Designing a minibinder against an ArsR-type domain from Methanobrevibacter

How do you get rigid helices to grip a surface made largely of loops? That was the problem posed by this site on an HTH arsR-type domain-containing protein from Methanobrevibacter. It mixes positively charged lysines, small polar groups and exposed hydrophobic side chains, each calling for a different kind of partner from a 68-residue minibinder. All structures and binding changes below were computed, and none was checked by measurement.

Target sequence: MEEELIEVISIVQSSENIEKILNYLENRIKTPTKIAKALNLSQANVSRTLKKLMKYGLVEILNPSVKVGRLYTITDLGKKALYYAKK

Starting binder: WRAQIRSLYEDFREDAREQGYSRRQRRQARASIRRLARRMANAAGEEEEAQELEEEEEEADEEEEEAQ

Predicted structure:
């Protein structure tokens, strides 16, 4: 509902790193290692951020069965949250 | 979708080379990309193209493994 969207917009606005990661994943599917490299962020930072984003449904793992090389992408909710957070 | 899957295979080969993936890790990662490609192709109605892409990428992976 609209209340859920407002919450996730606030979450995106709460952190510059969240915005950067969601923006990078808008048209991409990447591992945390590739995200960290592309955005010049530590792998620990990216991993923590992705865990939070999964909790709120803003990203998803496309191959959850593997322990290495997990592929993340933005969800439809994440795209909406990013769009409105950039205002 | 097809370009995205090709990019995933390329990223996989780069990571496997740089991090020294075990044989099991390579097999699992390739299988996960193959499953994802089939899902995307099915959603687009392009299952035949997914099979062709899968064959191309598996051949490229075999060449890379033999070169090591």
């Amino acid at each position: 509902m609209e209340e859920e969207l407002i919450e996730v917009i606030s979450i995106v606005q709460s952190s510059e790193n969240i915005e950067k990661i969601l923006n990078y994943l808008e048209n991409r599917i990447k591992t945390p290692t590739k995200i960290a490299k592309a955005l010049n962020l530590s792998q620990a930072n990216v991993s923590r951020t992705l865990k939070k984003l999964m909790k709120y449904g803003l990203v998803e793992i496309l191959n959850p069965s593997v322990k290495v090389g997990r592929l993340y992408t933005i969800t439809d909710l994440g795209k909406k949250a990013l769009y409105y957070a950039k205002k | 979708w097809r370009a995205q899957i090709r990019s995933l295979y390329e990223d996989f080969r780069e990571d496997a080379r740089e991090q020294g993936y075990s044989r099991r890790q390579r097999r699992q990662a390739r299988a996960s990309i193959r499953r994802l490609a089939r899902r995307m192709a099915n959603a687009a109605g392009e299952e035949e193209e997914a099979q062709e892409l899968e064959e191309e990428e598996e051949e490229a992976d075999e060449e890379e493994e033999e070169a090591q």

Each mutant was made from the best design up to that point, which I call the template, and compared with it. Edits always refer to the binder.

1. D11V/E14G changed two acids on helix 1. Asp11 had formed a salt bridge with target Lys30 and rested against target Lys34, with which Glu14 was paired. Predicted recognition of the target was poorer than in the template. The mutant could not be placed reliably. Removing negative charge opposite lysines was a plausible cause, though glycine also tends to destabilize helices.

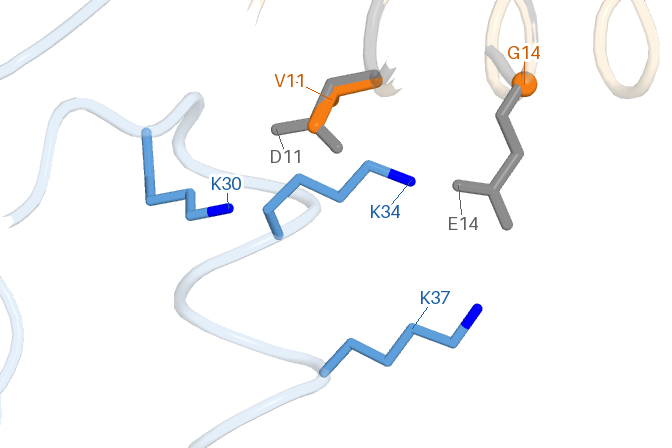
D11V/E14G overlaid on the template's pose by target Lys30, Lys34 and Lys37, with old side chains gray, new ones orange and target residues blue. These views use one predicted model apiece and draw its polar contacts as dashes; the discussion ignores those that don't recur across predictions.

2. D11T/Q19L again replaced the partner of target Lys30, along with Gln19, which grazed target Thr33. Against the template, modelled binding was weaker, and the pose was uncertain. Threonine can hydrogen-bond but cannot offset a lysine's charge, which may have mattered, although the leucine could also have contributed.

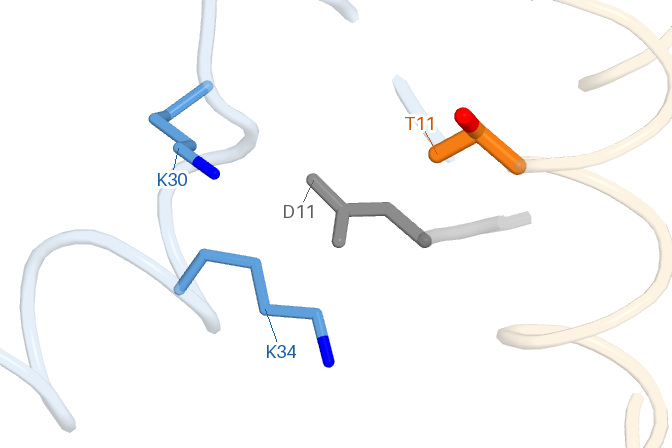
D11T overlaid on the template's pose beside target Lys30 and Lys34.

3. D11T/R39F combined the same threonine with an edit on helix 2, where Arg39 hydrogen-bonded to the backbone of target Leu62. This mutant lost on predicted affinity and gave no dependable pose. Phenylalanine has no side-chain donor for a backbone carbonyl, so a polar link may have gone from each helix.

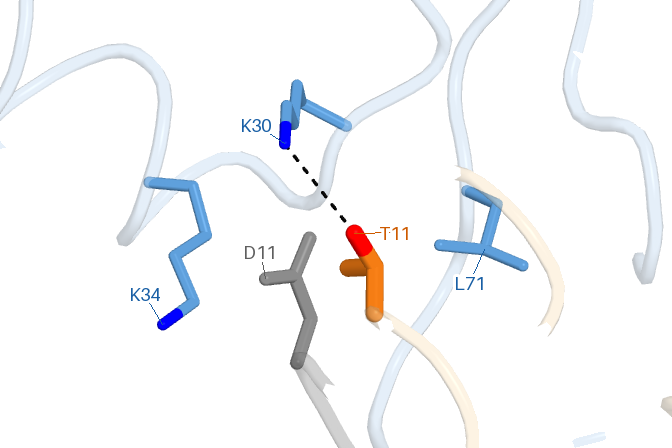
D11T with target Lys30, Lys34 and Leu71.

4. E59A replaced a helix 3 glutamate that had no persistent contact with the target. The short version: likely no change in binding. That suited a position away from the interface, but the pose was unreliable, so the tie carried some doubt. The template was kept.

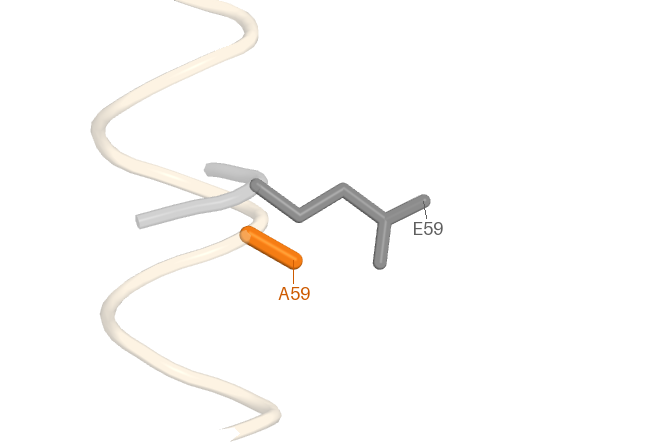
E59A, with no target residue near enough to draw.

5. D15E added a methylene to Asp15, which formed a salt bridge with target Lys34 from helix 1. Computed recognition was about equal to the template's. Glu15 instead hydrogen-bonded to target Thr31 and Thr33 and lay against the latter. The longer acid seemed to trade one polar interaction for others of similar worth, and it was not adopted here.

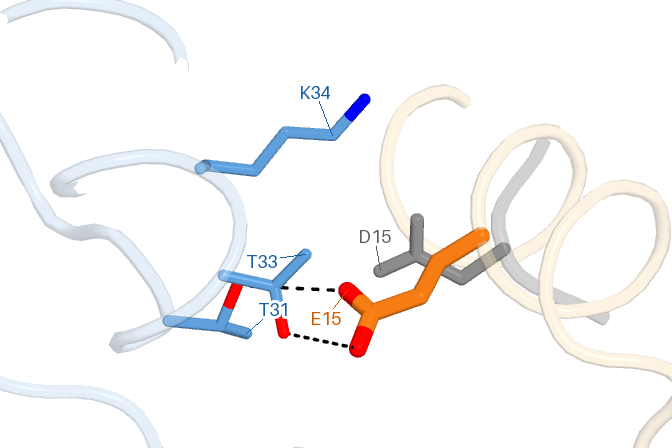
D15E among target Thr31, Thr33 and Lys34.

6. Q51E put a charge on helix 3, where Gln51 made no lasting target contact. Mutant versus template: equivalent in the prediction. Glu51 stayed clear of the target too, while binder Gln25 lost its contact with target Val68. Extra negative charge away from the site apparently bought nothing.

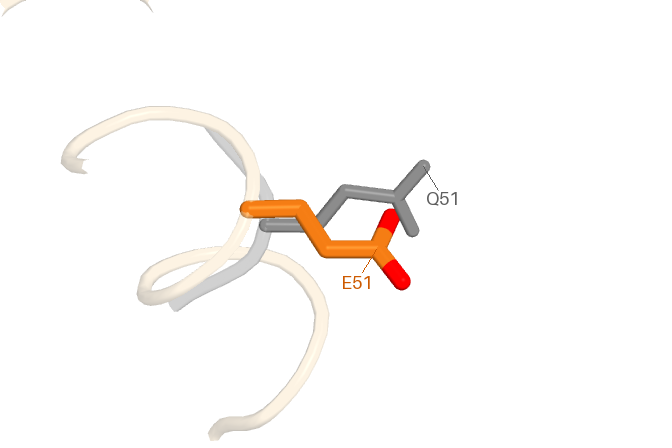
Q51E, with no target residue within drawing range.

7. Q4G/E14Q altered Gln4, which brushed target Asn27 and Ile29 from helix 1, and Glu14, the partner of target Lys34. The mutant lost to the template on expected affinity, and its placement was unresolved. Glutamine keeps glutamate's shape without the charge, so a missing salt bridge was one candidate cause. A helix loosened by glycine was another.

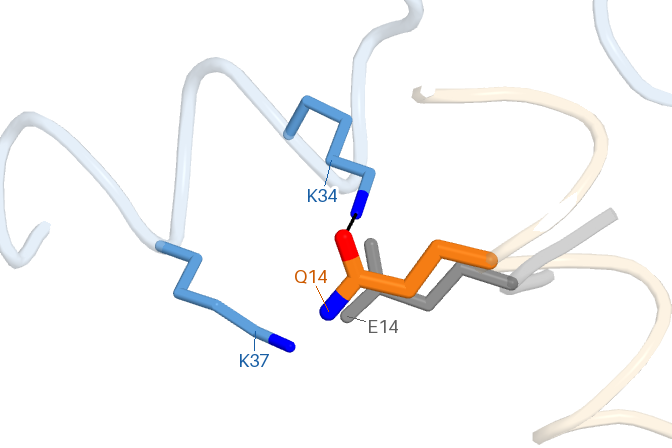
E14Q near target Lys34 and Lys37.

8. D15K/Q28Y reversed the charge of Asp15, paired with target Lys34, and enlarged Gln28, which lightly touched target Val66 from helix 2. The verdict was likely worse binding. No trustworthy pose emerged. A lysine facing another lysine would be expected to repel it, but the tyrosine's share was unknown.

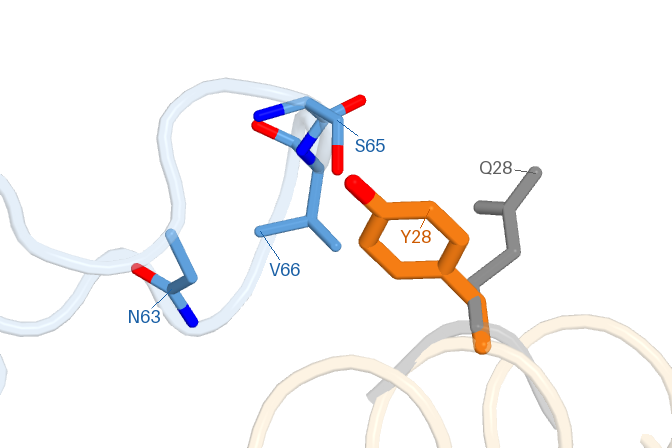
Q28Y overlaid on the template's pose by target Asn63, Ser65 and Val66.

9. L36Q replaced the helix 2 leucine that sat against target Leu62. Modelled recognition was poorer than in the template, with no well-defined complex. As a lone edit, this tied the loss to position 36. An amide is costly to pull out of water, and a neighboring leucine presumably offered it no hydrogen bond in return.

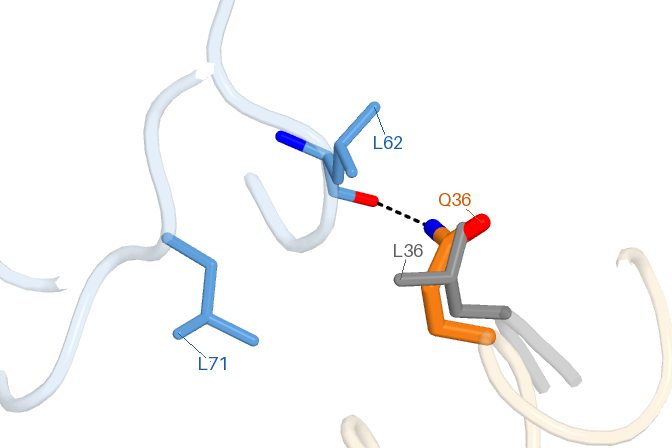
L36Q beside target Leu62 and Leu71.

10. L8R/R39E changed Leu8, nestled against target Ile29 and Leu71 on helix 1, and Arg39, the donor to the target's Leu62 backbone. Relative to the template, predicted binding was weaker and the docking uncertain. Either edit might explain it: one brought charge to a greasy patch, and the other offered a carboxylate to a backbone oxygen.

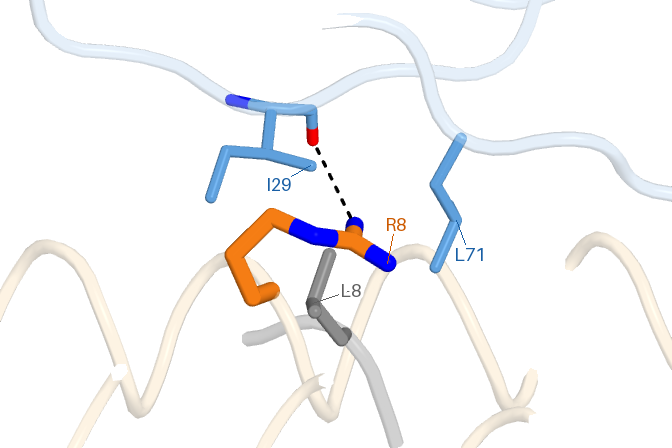
L8R next to target Ile29 and Leu71.

11. L8V shortened that same leucine at target Ile29 and Leu71. The mutant won on computed affinity and became the template. Val8 kept both partners. Elsewhere, binder Gln4 gained a hydrogen bond to the target's Asn27 backbone and binder Met40 reached target Ile29, although binder Gln25 left target Val68. The smaller hydrophobe may have let the helices settle closer around Ile29.

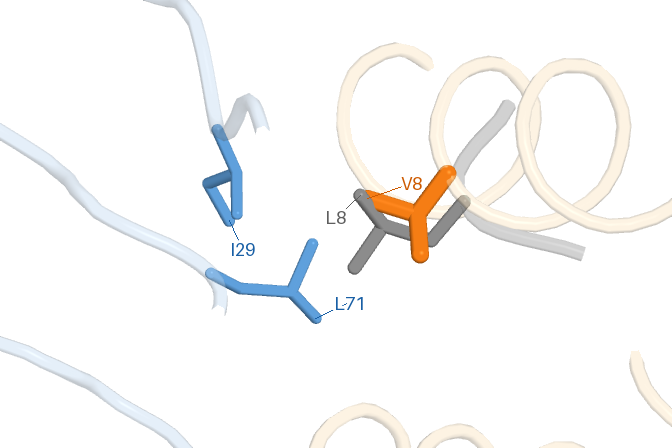
L8V with target Ile29 and Leu71.

12. R39H/M40P edited neighbors on helix 2: Arg39, bonded to the target's Leu62 backbone, and Met40, now lying against target Ile29. In short, binding was likely worse, and no firm pose was found. Histidine lacks arginine's reach, while proline cannot donate the backbone hydrogen bond that a helix relies on, so both were suspects.

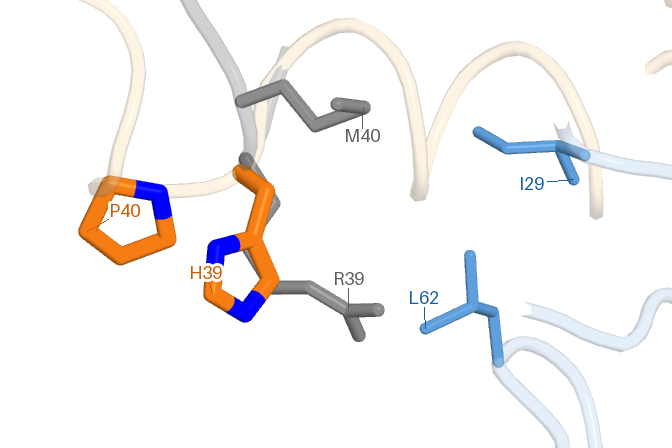
R39H/M40P near target Ile29 and Leu62.

13. V8K/M40F changed two residues touching target Ile29, with Val8 also meeting target Leu71. Predicted recognition was far poorer than in the template. The mutant's position on the target was unclear. As with arginine earlier, charge at position 8 probably suited the hydrophobic patch badly, and a rigid ring at 40 may have added crowding.

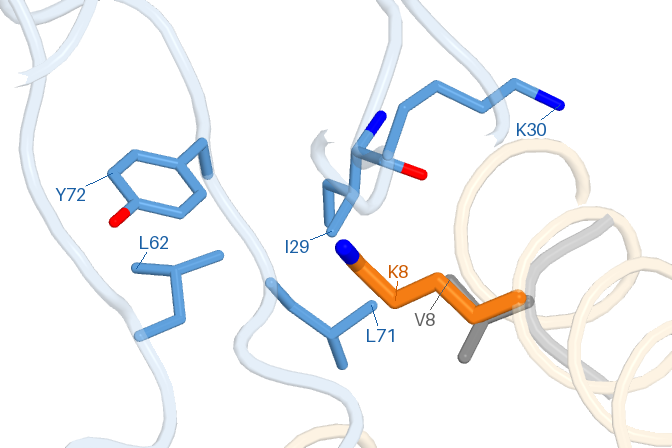
V8K overlaid on the template's pose among target Ile29, Lys30, Leu62, Leu71 and Tyr72.

14. E14M/M40A replaced the acid facing target Lys34 and trimmed the methionine at target Ile29. Compared with the template, binding was computed to be weaker, without a convincing pose. Methionine cannot form a salt bridge and alanine covers little surface, so the cost could have been electrostatic, hydrophobic or both.

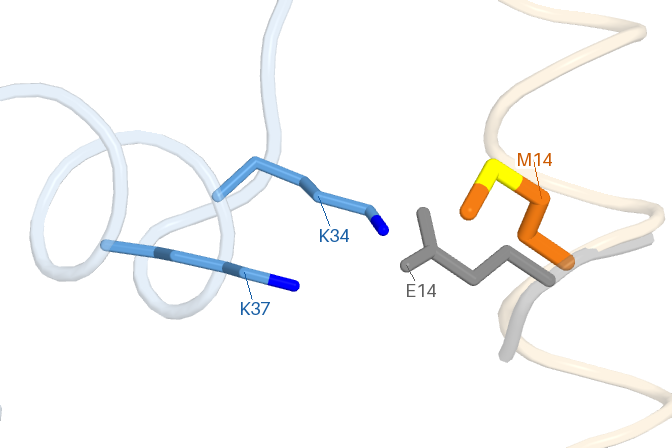
E14M by target Lys34 and Lys37.

15. D15E/Q28R lengthened Asp15, still paired with target Lys34, and replaced Gln28, which had no steady contact in this template. The mutant won on predicted affinity, and both edits were carried forward. Glu15 hydrogen-bonded to target Thr31 and lay against it and Thr33. Arg28 only skimmed target Ser65 and Val66, while binder Gln25 regained target Val68. D15E alone had tied on the earlier template, so the gain could have come from the arginine, the pairing or the Val8 background.

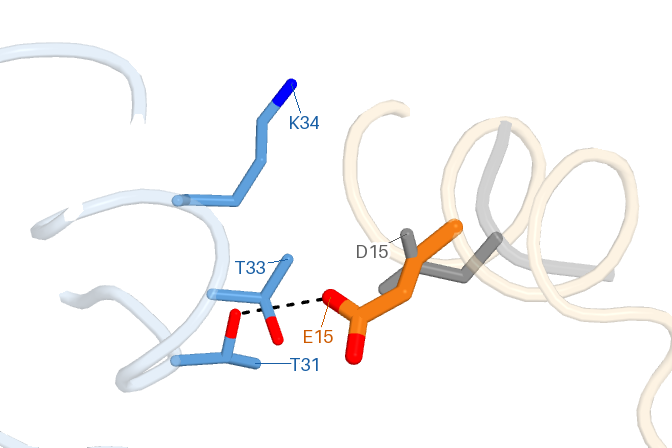
D15E alongside target Thr31, Thr33 and Lys34.

16. E15L/L36M swapped out Glu15, at target Thr31 and Thr33, and Leu36, at target Leu62. The short answer was likely much worse binding. The complex could not be modelled with confidence. Leucine cannot accept a threonine's hydrogen bond, and methionine, though hydrophobic, may have fitted less snugly than the branched side chain it replaced.

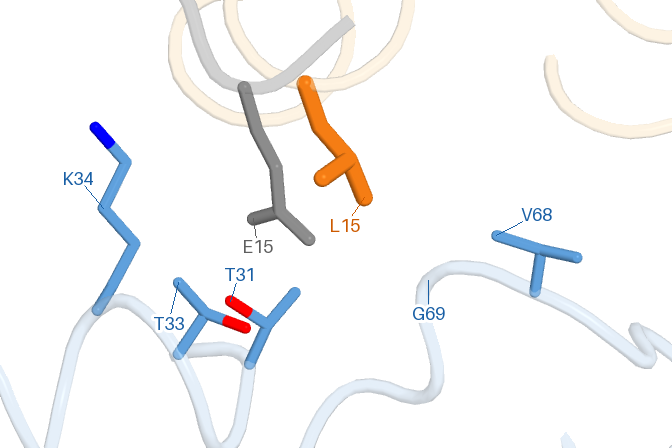
E15L with target Thr31, Thr33, Lys34, Val68 and Gly69.

17. R28I/S32L put hydrophobes on helix 2 in place of Arg28, at the edge of target Ser65 and Val66, and Ser32, which sat against target Asn63 and hydrogen-bonded to it. Expected recognition fell far below the template's, and the pose was indeterminate. Leucine probably added bulk while leaving the asparagine unpaired, but the loss of arginine could not be assessed separately.

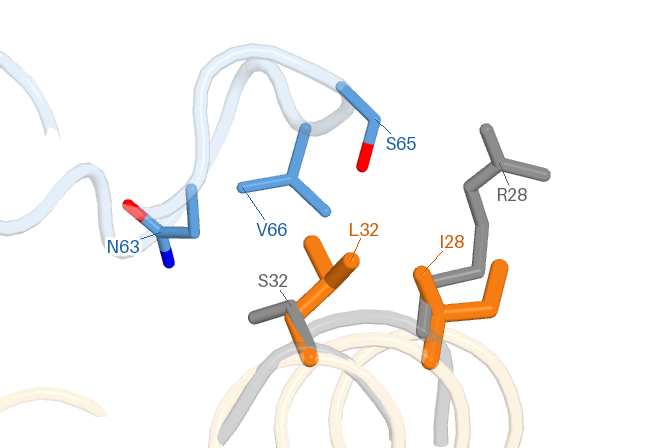
R28I/S32L overlaid on the template's pose near target Asn63, Ser65 and Val66.

18. A3D/I33F changed Ala3 on helix 1, which had no regular target contact, and Ile33 on helix 2, which only just reached target Leu71. Versus the template, modelled binding was stronger, and this mutant took its place. Phe33 rested against target Leu71, and binder Phe12 gained contact with target Val68 and Gly69, though binder Ser7 lost a hydrogen bond to target Lys30. The ring plausibly filled spare room. Asp3 stayed off the target, but its charge could still have helped, for instance by stabilizing the start of the helix.

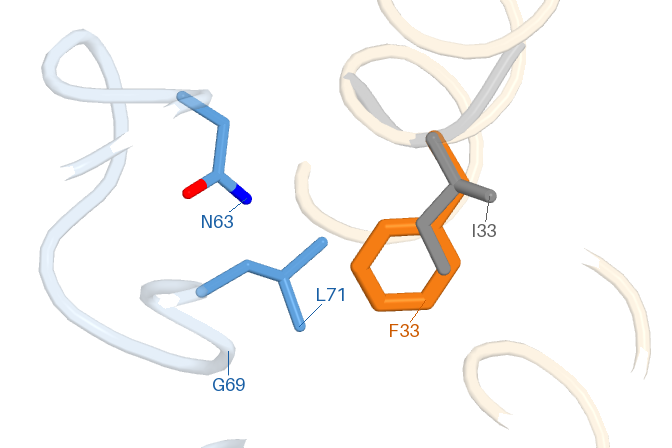
I33F among target Asn63, Gly69 and Leu71.

19. S7K/E63A replaced Ser7 on helix 1, in marginal contact with target Lys30, and Glu63 on helix 3, away from the interface. The mutant tied on predicted affinity, so the template stayed. Lys7 came close to the like-charged target Lys30, and Ala63 made no steady contact. Binder Gln4 lost its bond to the target's Asn27 backbone, and binder Asp11 lost a salt bridge with target Lys34. Binder Glu15 and Ser32 gained packing against target Thr31 and Val66, respectively, which perhaps compensated.

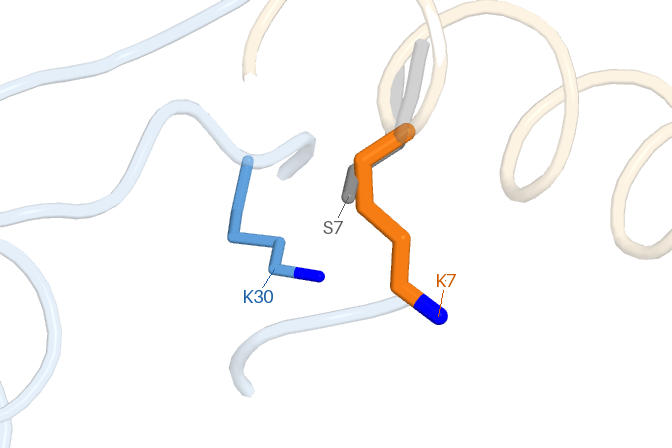
S7K beside target Lys30.

The best design overall was mutant 18, carrying A3D/L8V/D15E/Q28R/I33F. Its predicted binding was far better than the starting design's, and its interface was modelled with confidence.

Final binder: WRDQIRSVYEDFREEAREQGYSRRQRRRARASFRRLARRMANAAGEEEEAQELEEEEEEADEEEEEAQ

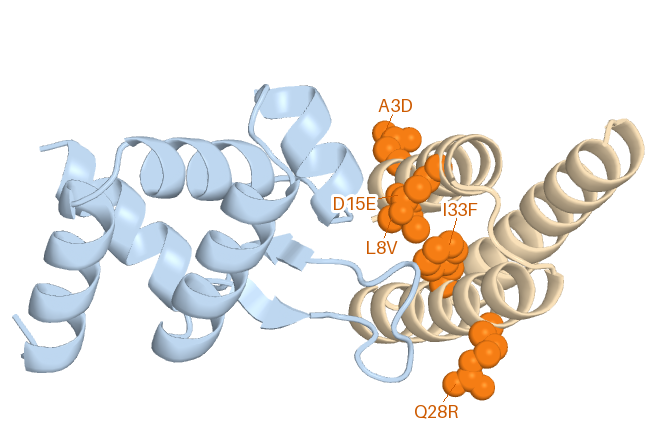
The final complex, with the target pale blue, the binder pale orange and side chains that differ from the start as orange spheres.

So what did this target want? The predictions favored a well-fitted hydrophobic center, with small Val8 against target Ile29 and Leu71, Met40 on Ile29, Leu36 on Leu62 and aromatic Phe33 on Leu71. Binder Phe12, Tyr21 and Gln25 covered target Val68. The edits at 8 and 36 gave the clearest evidence, since each position was also changed alone.

Along helix 1, the predictions favored acids: Asp11 for target Lys30 and Lys34, Glu14 and Glu18 for target Lys37 in the final model, and Glu15 for target Thr31 and Thr33. Hydrogen-bonding side chains completed the rim, with Gln4 and Arg39 reaching the backbone of target Asn27 and Leu62, small Ser32 meeting target Asn63, and Arg35 meeting target Ser65.

The computed results argued against a polar residue at 36. Less directly, because those edits came in pairs, they argued against charge at 8, removing the acids at 11, 14 or 15, bulky hydrophobes at 32, replacing Arg39 or Met40, and glycine or proline within the binding helices. The helix 3 edits tried made little predicted difference, so helices 1 and 2 looked like the better place to spend effort.